User: A binder has to shed water to grip a protein surface, here one mixing greasy side chains, polar groups and exposed backbone. How can a 74-residue minibinder manage that on the molybdate-binding periplasmic protein from Gammaproteobacteria?

Target: MSILPVLAAGSLRRVWQPLMAQFERETGLLTETRFGPAGLLRARIEAGEPCSLFASANMAHPQTLLEQEKALSVQRFAGNTLCLTAASQCVDEQSTWLTLLSNPALRIGTSTPGSDPAGDYTWQFFANFEAEFGIALRPRARQLVGGPDSQVVPDGKLAAQWLITSGQADLMIGYRSYAEALAFQRELRVFEIPALYNIQADYGLALCDARAEPLRAFLTSGAARQLLLQYGFVA

Starting binder: MSKKEEISEETKEEVIKELEDLGPTLMRAMGKFLDSVEKLGKGGDEEDRMRMEAHEEVFLNLLKRYIEALKKLQ

Computed backbone of the complex, before any changes:
Amino acid sequence: MSILPVLAAGSLRRVWQPLMAQFERETGLLTETRFGPAGLLRARIEAGEPCSLFASANMAHPQTLLEQEKALSVQRFAGNTLCLTAASQCVDEQSTWLTLLSNPALRIGTSTPGSDPAGDYTWQFFANFEAEFGIALRPRARQLVGGPDSQVVPDGKLAAQWLITSGQADLMIGYRSYAEALAFQRELRVFEIPALYNIQADYGLALCDARAEPLRAFLTSGAARQLLLQYGFVA
Amino acid sequence: MSKKEEISEETKEEVIKELEDLGPTLMRAMGKFLDSVEKLGKGGDEEDRMRMEAHEEVFLNLLKRYIEALKKLQ
């Protein structure tokens, strides 16, 4: 019995264990998953790291592997959006996602464009925000995670939690799928970004060899969709 | 003697820098808000109303911050 090597975007970490546990129970196939920023994971595959299935936080990285003939197929399997996490000490009764972002005194932590799709989505959101409100957010951005030289977030902590509680940022733009977990932290306040101004993150699968076809099929099934919804992803 | 002076010279410099940062942004936000009011008045829909309310919120918040900073210099 062979073990399927899997590479998955870091934003999938919380939902991945239940997904693989159900897959392994239903099929008897075993998986071994390593996580990271999807752009960096793609680079590892391009450099020859064994991978039977790659789950990316965007469609572009899987599509690149397909064009390079390093993947057999590409398929969307999940969605996400962005939210705003703020240090509680920066928040009062009148605070909104708009008042916090339009306050130039607040430092904004982000992931890293290019290497991590979360960074790419954040930059698209910044462009849309500036076009809409006339306020440039990009100059205030601190690319603190998701890059090749980025710090390592301590075990058991979410990036927004760590960056804010260690004093490296006042605000963090990140995936809404983390919102419930972040909201449990007393030092943090989570704000929704309305759909009108938000982005849609489309998650893609690259099937890198045929042994993982059962895993690809499972991840696009109704059972997998229910787990993804339960963990804050969207269809 | 600076007995009557309420703020330090260092603090005064920080406030002036804050005003210099806020001013151009406040002007742009005011323009965006006025544009959204005009669009809503020309028969806008519910989305236009939501946009106008968001622009109002941004403009008024920046105006509030600007006024508070001015008060620190008095």

Reply: We can compare each trial with the best design so far, the reference. All structures and binding effects are computed and would need experimental confirmation. Residues numbered up to 74 are the binder's; higher numbers here are the target's.

User: In the binder's first helix, Thr25 touches target Ile135, while Lys32 lies along Glu132, Phe133 and Gly134 and hydrogen-bonds to Ala131's backbone. Do T25I and K32L push affinity up or down?

Reply: Up, by prediction, making this the reference. Ile25 reaches Pro104 as well as Ile135, and Leu32 keeps only Phe133. Extra nonpolar contact may outweigh the lost hydrogen bond.

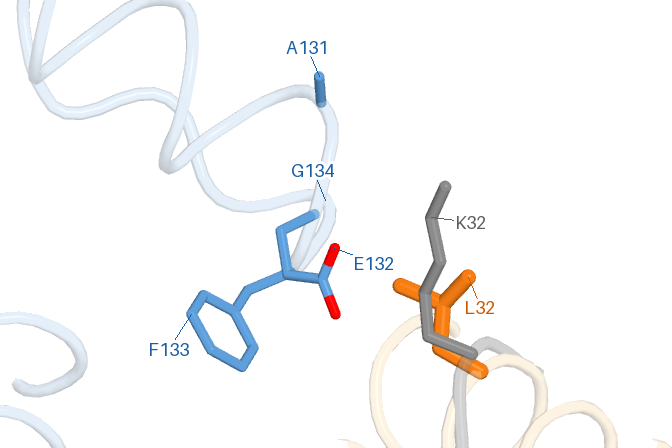
K32L beside target Ala131 to Gly134, with the old side chain gray, the new orange and the target's residues blue. The close-ups each come from a single predicted structure, whose polar contacts are dashed; the text goes by what most predictions agree on, which may be fewer bonds.

User: I25G and L32F replace those contacts with Pro104, Ile135 and Phe133. Which binds more tightly, variant or reference?

Reply: The reference, as modelled. Phe32 spans Glu132 to Gly134, but Gly25 only grazes Ile135. Losing that side chain may cost more than the ring adds.

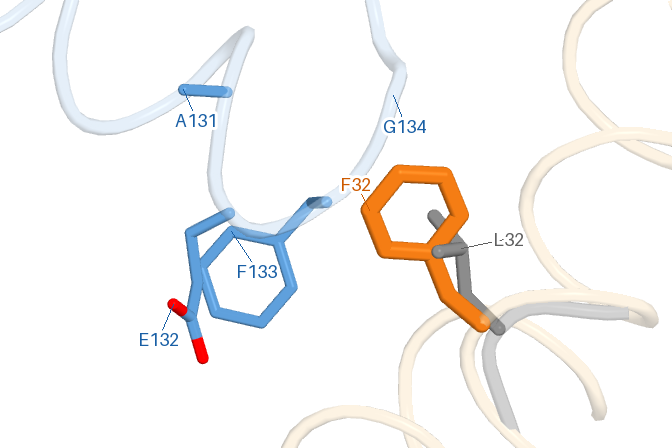
L32F beside target Ala131 to Gly134.

User: Leu22 touches Pro104, and Val58, in the second helix, sits against Leu98 and Phe133. Is binding preserved, improved or reduced following L22F and V58G?

Reply: Predicted binding is greatly reduced, with no reliable pose. Glycine probably leaves a hydrophobic gap and loosens the helix, though Phe22 may contribute.

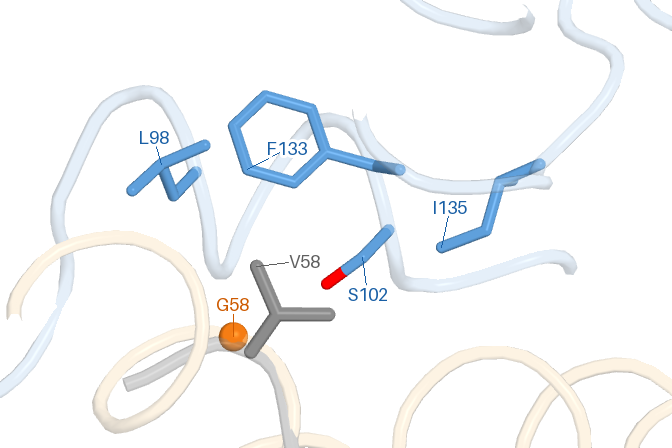
V58G laid onto the earlier pose, near target Leu98 and Phe133.

User: Lys3, in a loop, has no steady target contact; Arg51 forms a salt bridge with Glu132 and touches Leu196. Do K3S and R51K make a better binder?

Reply: No, they are predicted on par, so the reference stays. Ser3 remains out of contact, and Lys51, also long and positive, keeps both interactions.

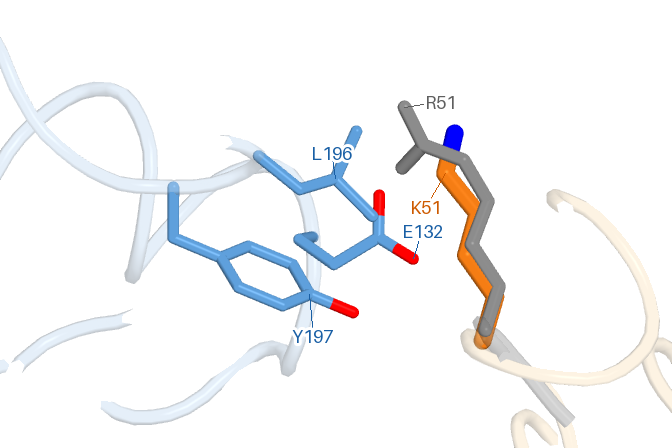
R51K beside target Glu132 and Leu196.

User: Leu32 touches Phe133, and Asn61 touches Thr99. Classify binding after L32R and N61R as increased, decreased or unchanged.

Reply: Sharply decreased, in the model. Arg32 hydrogen-bonds to the backbone of Ala131 and Glu132, Arg61 reaches Asp92 and Gln94, and binder Glu57 loses Leu98. The new polar bonds may not repay the cost of shedding water.

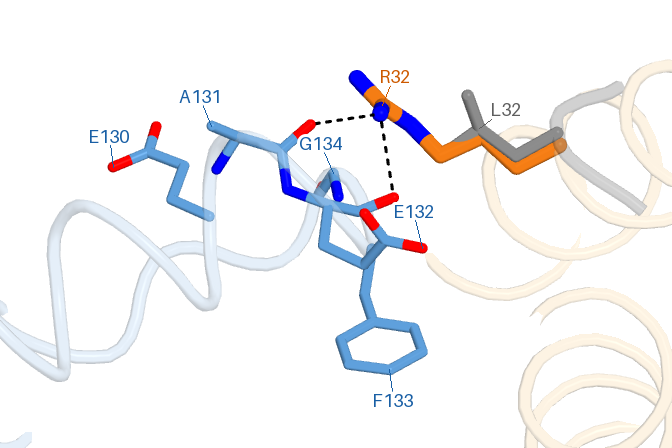
L32R beside target Glu130 to Gly134.

User: Predict the consequence of R51L and R65E for engagement. Arg51 meets Glu132 and Leu196, and Arg65 touches Asn103.

Reply: Probably much weaker engagement, with no dependable pose. Leucine cannot pair with Glu132, and position 65 reverses charge; either could matter.

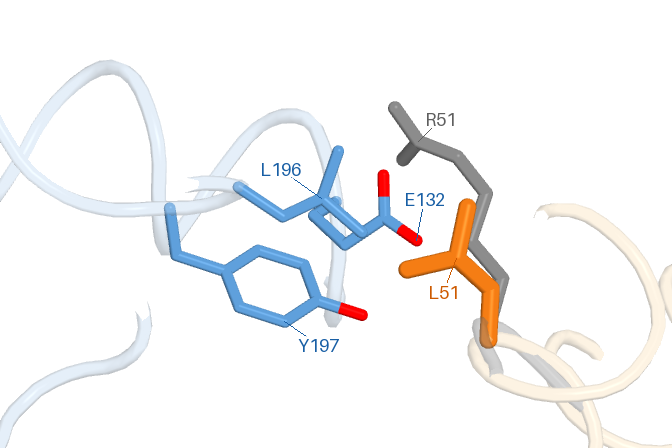
R51L laid onto the earlier pose, near target Glu132 and Leu196.

User: Ala54 rests against Phe133, and Asn61 against Thr99. Do A54W and N61L move affinity up or down?

Reply: Far down, the prediction says, and no convincing complex forms. Tryptophan may be too large for alanine's space, though Leu61 is not tested separately.

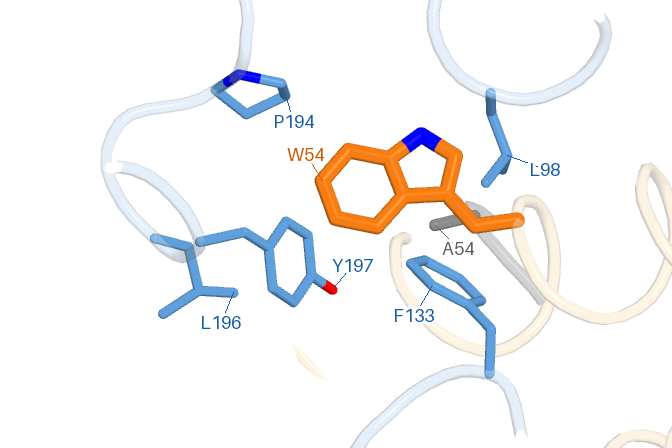
A54W near target Leu98, Phe133 and Tyr197.

User: Met30 has no steady target contact, and Leu32 touches Phe133. Which binds more tightly, the reference or the M30R, L32K variant?

Reply: Neither; their predictions look equivalent, and the reference stays. Arg30 finds no steady partner, while Lys32 recovers its original contacts. This hints that Ile25 drove the first gain, without isolating it.

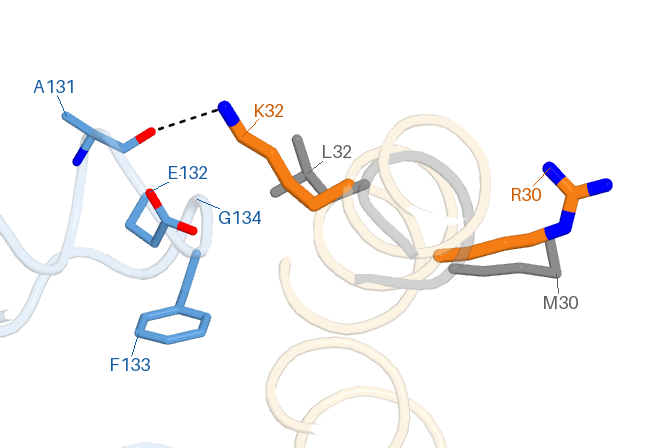
L32K and M30R, with target Ala131 to Gly134.

User: L32H and N61H put histidines at the Phe133 and Thr99 contacts. Is binding preserved, improved or reduced?

Reply: Reduced, by prediction. Both contacts persist, and His61 bonds to Thr99's backbone. However, binder Ile25, Arg28 and Glu57 lose Pro104, Gly134 and Thr99 respectively, perhaps outweighing gains elsewhere.

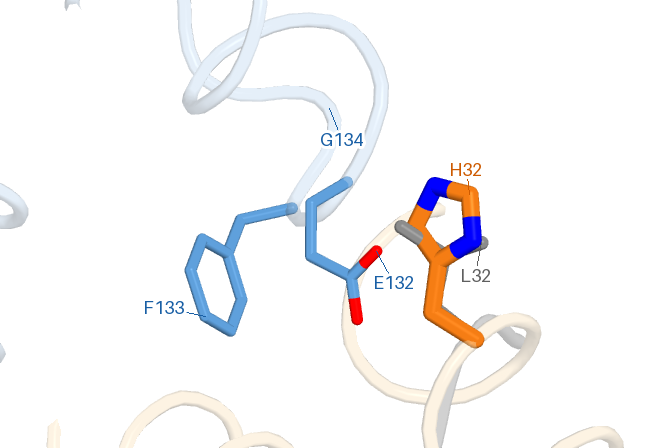
L32H beside target Glu132, Phe133 and Gly134.

User: Arg28 lies against Gly134, and Leu62 just brushes Ser102 and Ile135. Is the R28S, L62F version a better binder?

Reply: No, it is predicted to be poorer. Phe62 settles against both neighbors, but Ser28 loses touch, as do binder Leu22 and Ile25. The ring may prop the first helix away, or serine may be too short.

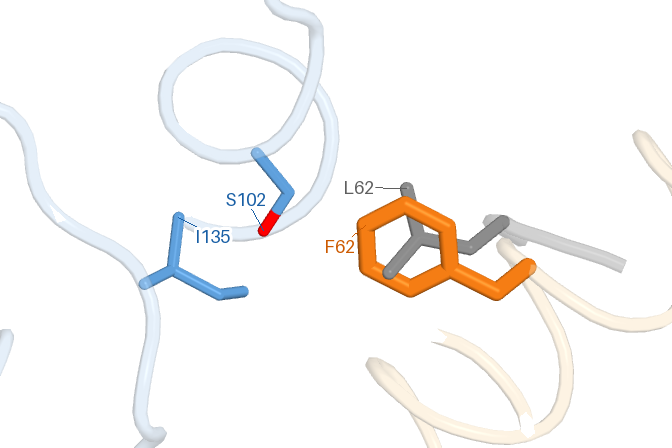
L62F beside target Ser102 and Ile135.

User: His55 hydrogen-bonds to Glu132 and touches Phe133; Asn61 touches Thr99. How would you classify H55Y with N61Q?

Reply: Computed binding is greatly decreased. Tyr55 keeps histidine's contacts, Gln61 adds a bond to Thr99's backbone, and binder Ile25 loses Pro104. The contacts do little to explain so large a drop.

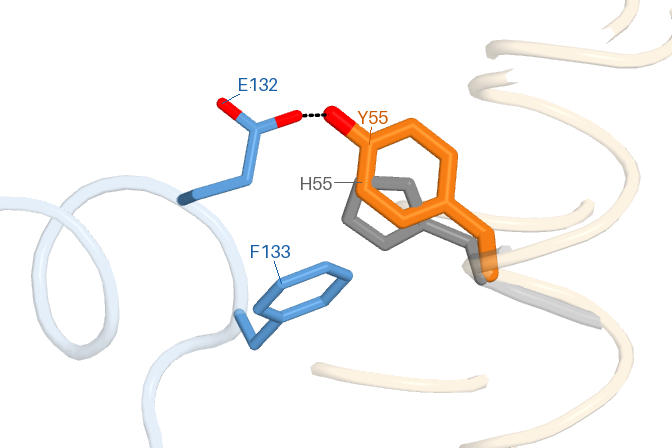
H55Y beside target Glu132 and Phe133.

User: Ile25 touches Pro104 and Ile135, and Arg51 meets Glu132 and Leu196. What do I25V and R51N do to engagement?

Reply: Probably weaken it greatly; no trustworthy pose emerges. Both side chains shorten, and asparagine plausibly lacks the reach and charge that arginine and lysine share.

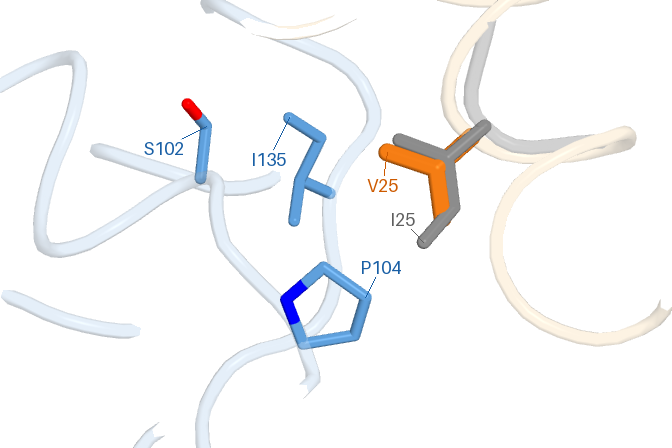
I25V laid onto the earlier pose, near target Pro104 and Ile135.

User: Glu57 hydrogen-bonds to Thr96 and touches Leu98 and Thr99; Asn61 also touches Thr99. Do E57V and N61F send affinity up or down?

Reply: Up, as predicted, and both enter the reference. Val57 keeps only Leu98, while Phe61 spreads across Thr99, Ser102 and Asn103. Binder Arg65 gains a hydrogen bond to Asn103, though Ile25 leaves Pro104. Covering this stretch with nonpolar groups seems to pay, although the swaps' shares are unknown.

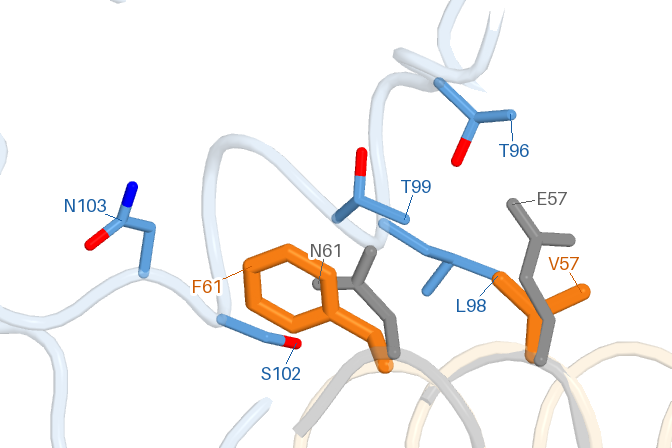
E57V and N61F beside target Thr96, Leu98, Thr99, Ser102 and Asn103.

User: Ser8, in a loop, has no steady target contact, and Leu22 now only skims Pro104. Which binds more tightly, the reference or the S8T, L22Q variant?

Reply: The variant, in the model, so it becomes the reference. Thr8 stays out of contact, Gln22 rests on Pro104, and binder Arg65 trades its Asn103 bond for contact with Pro104. Glutamine may suit this loop by touching proline while keeping its amide in water.

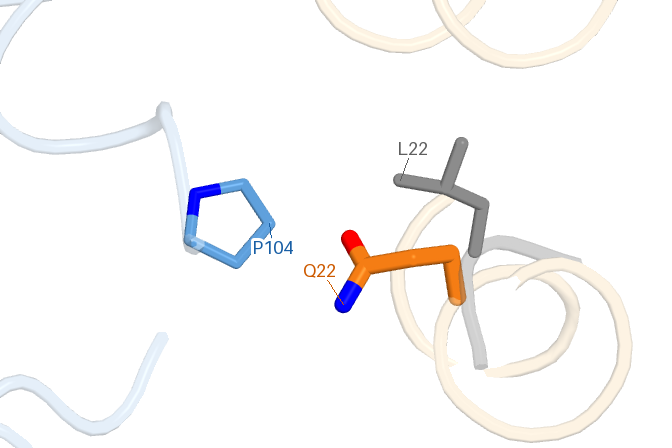
L22Q beside target Pro104.

User: His55 meets Glu132 and Phe133, and Phe61 covers Thr99, Ser102 and Asn103. Do H55Y and F61Q preserve, improve or reduce binding?

Reply: They reduce predicted binding steeply. Tyr55 again keeps its contacts, but Gln61 holds only Thr99, and binder Gln22 loses Pro104. The lost ring plausibly matters, though Tyr55 and Gln61 have now fared badly together twice and cannot be separated.

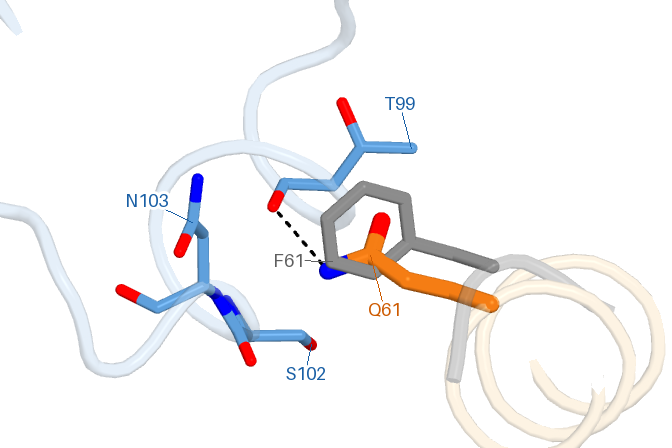
F61Q beside target Thr99, Ser102 and Asn103.

User: Ala54 touches Phe133 and Tyr197, and Arg65 touches Pro104. Do A54K and R65H give a better binder?

Reply: No, a much poorer one, by prediction. Lys54 adds Leu98, His65 only grazes Asn103, and binder Glu47 loses Leu196. Lysine probably brings bulk and charge into a tight, greasy spot.

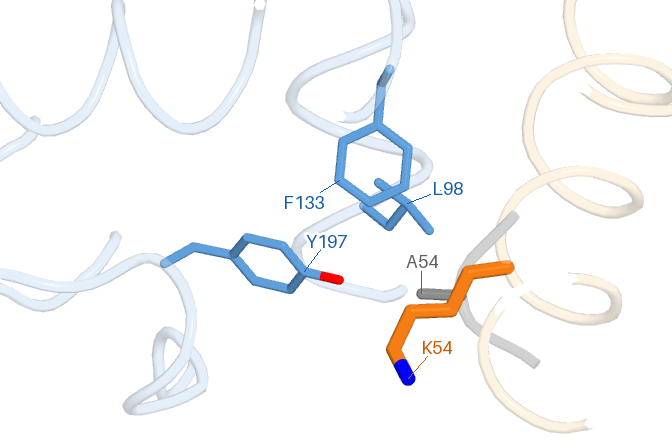
A54K beside target Leu98, Phe133 and Tyr197.

User: Ile25 now just brushes Ile135, and Val58 sits against Leu98 and Phe133. Is binding increased, decreased or unchanged by I25R and V58E?

Reply: Heavily decreased, as computed, without a credible pose. Burying a carboxylate against hydrophobic residues is a likely cause, though Arg25 may add to it.

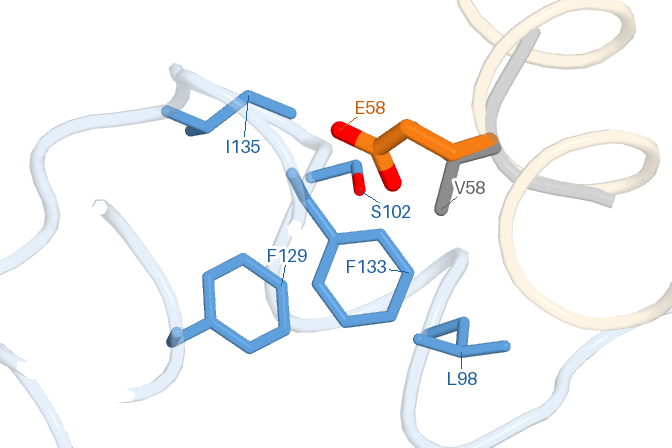
V58E laid onto the earlier pose, near target Leu98, Phe129, Phe133 and Ile135.

User: Met50 and Arg51 both touch Leu196, and Arg51 pairs with Glu132. Predict engagement after M50F and R51K.

Reply: Probably no change, so the reference stays. Phe50 adds Pro194 and Tyr197, while Lys51 keeps Leu196 but loses the salt bridge. The effects may cancel, or both be small.

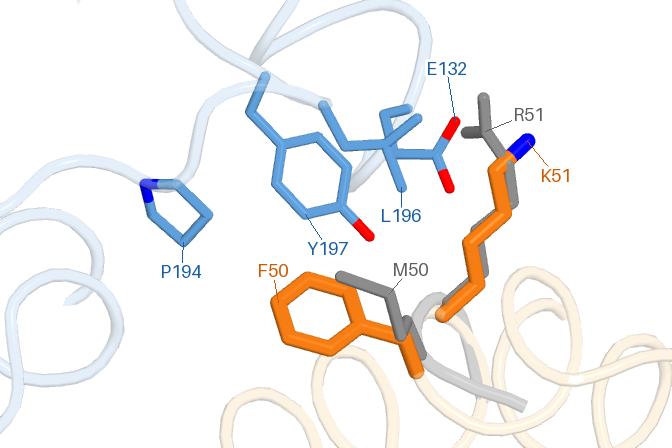
R51K and M50F beside target Glu132, Pro194, Leu196 and Tyr197.

User: Which design comes out best overall?

Reply: The one carrying S8T, L22Q, T25I, K32L, E57V and N61F, with a confidently modelled interface and far better predicted binding than the start.

Final binder: MSKKEEITEETKEEVIKELEDQGPILMRAMGLFLDSVEKLGKGGDEEDRMRMEAHEVVFLFLLKRYIEALKKLQ

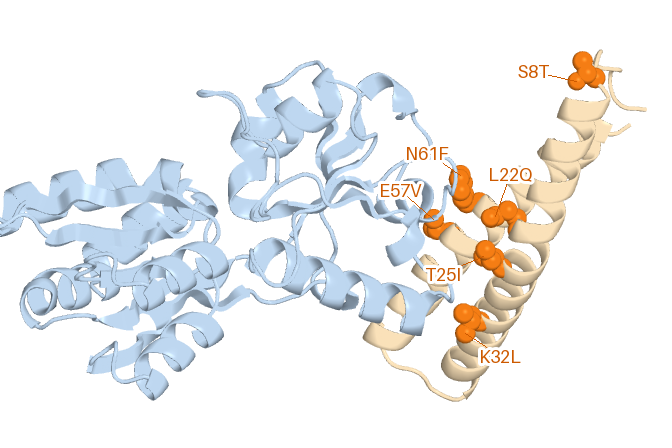
The final complex, target pale blue and binder pale orange, with side chains that differ from the start as orange spheres.

User: What does this target want from a binder?

Reply: The predictions favor a close hydrophobic fit along the binder's second helix: small Ala54 against target Phe133 and Tyr197, Val57 and Val58 at Leu98, and aromatic Phe61 across Thr99, Ser102 and Asn103. Around these, they favor His55 and a long positive residue at 51 near Glu132, with Gln22 and Arg65 at Pro104. In the first helix, they support keeping Ile25 and Arg28, while position 32 appears to accept leucine or lysine.

They disfavor variants with bulk at 54, glycine or charge at 58, shorter neutral residues at 51, or arginine, histidine or glutamine at 61. Extra hydrogen bonds are no guarantee of better predicted binding. Because every swap comes paired with another, these preferences for single positions remain inferences.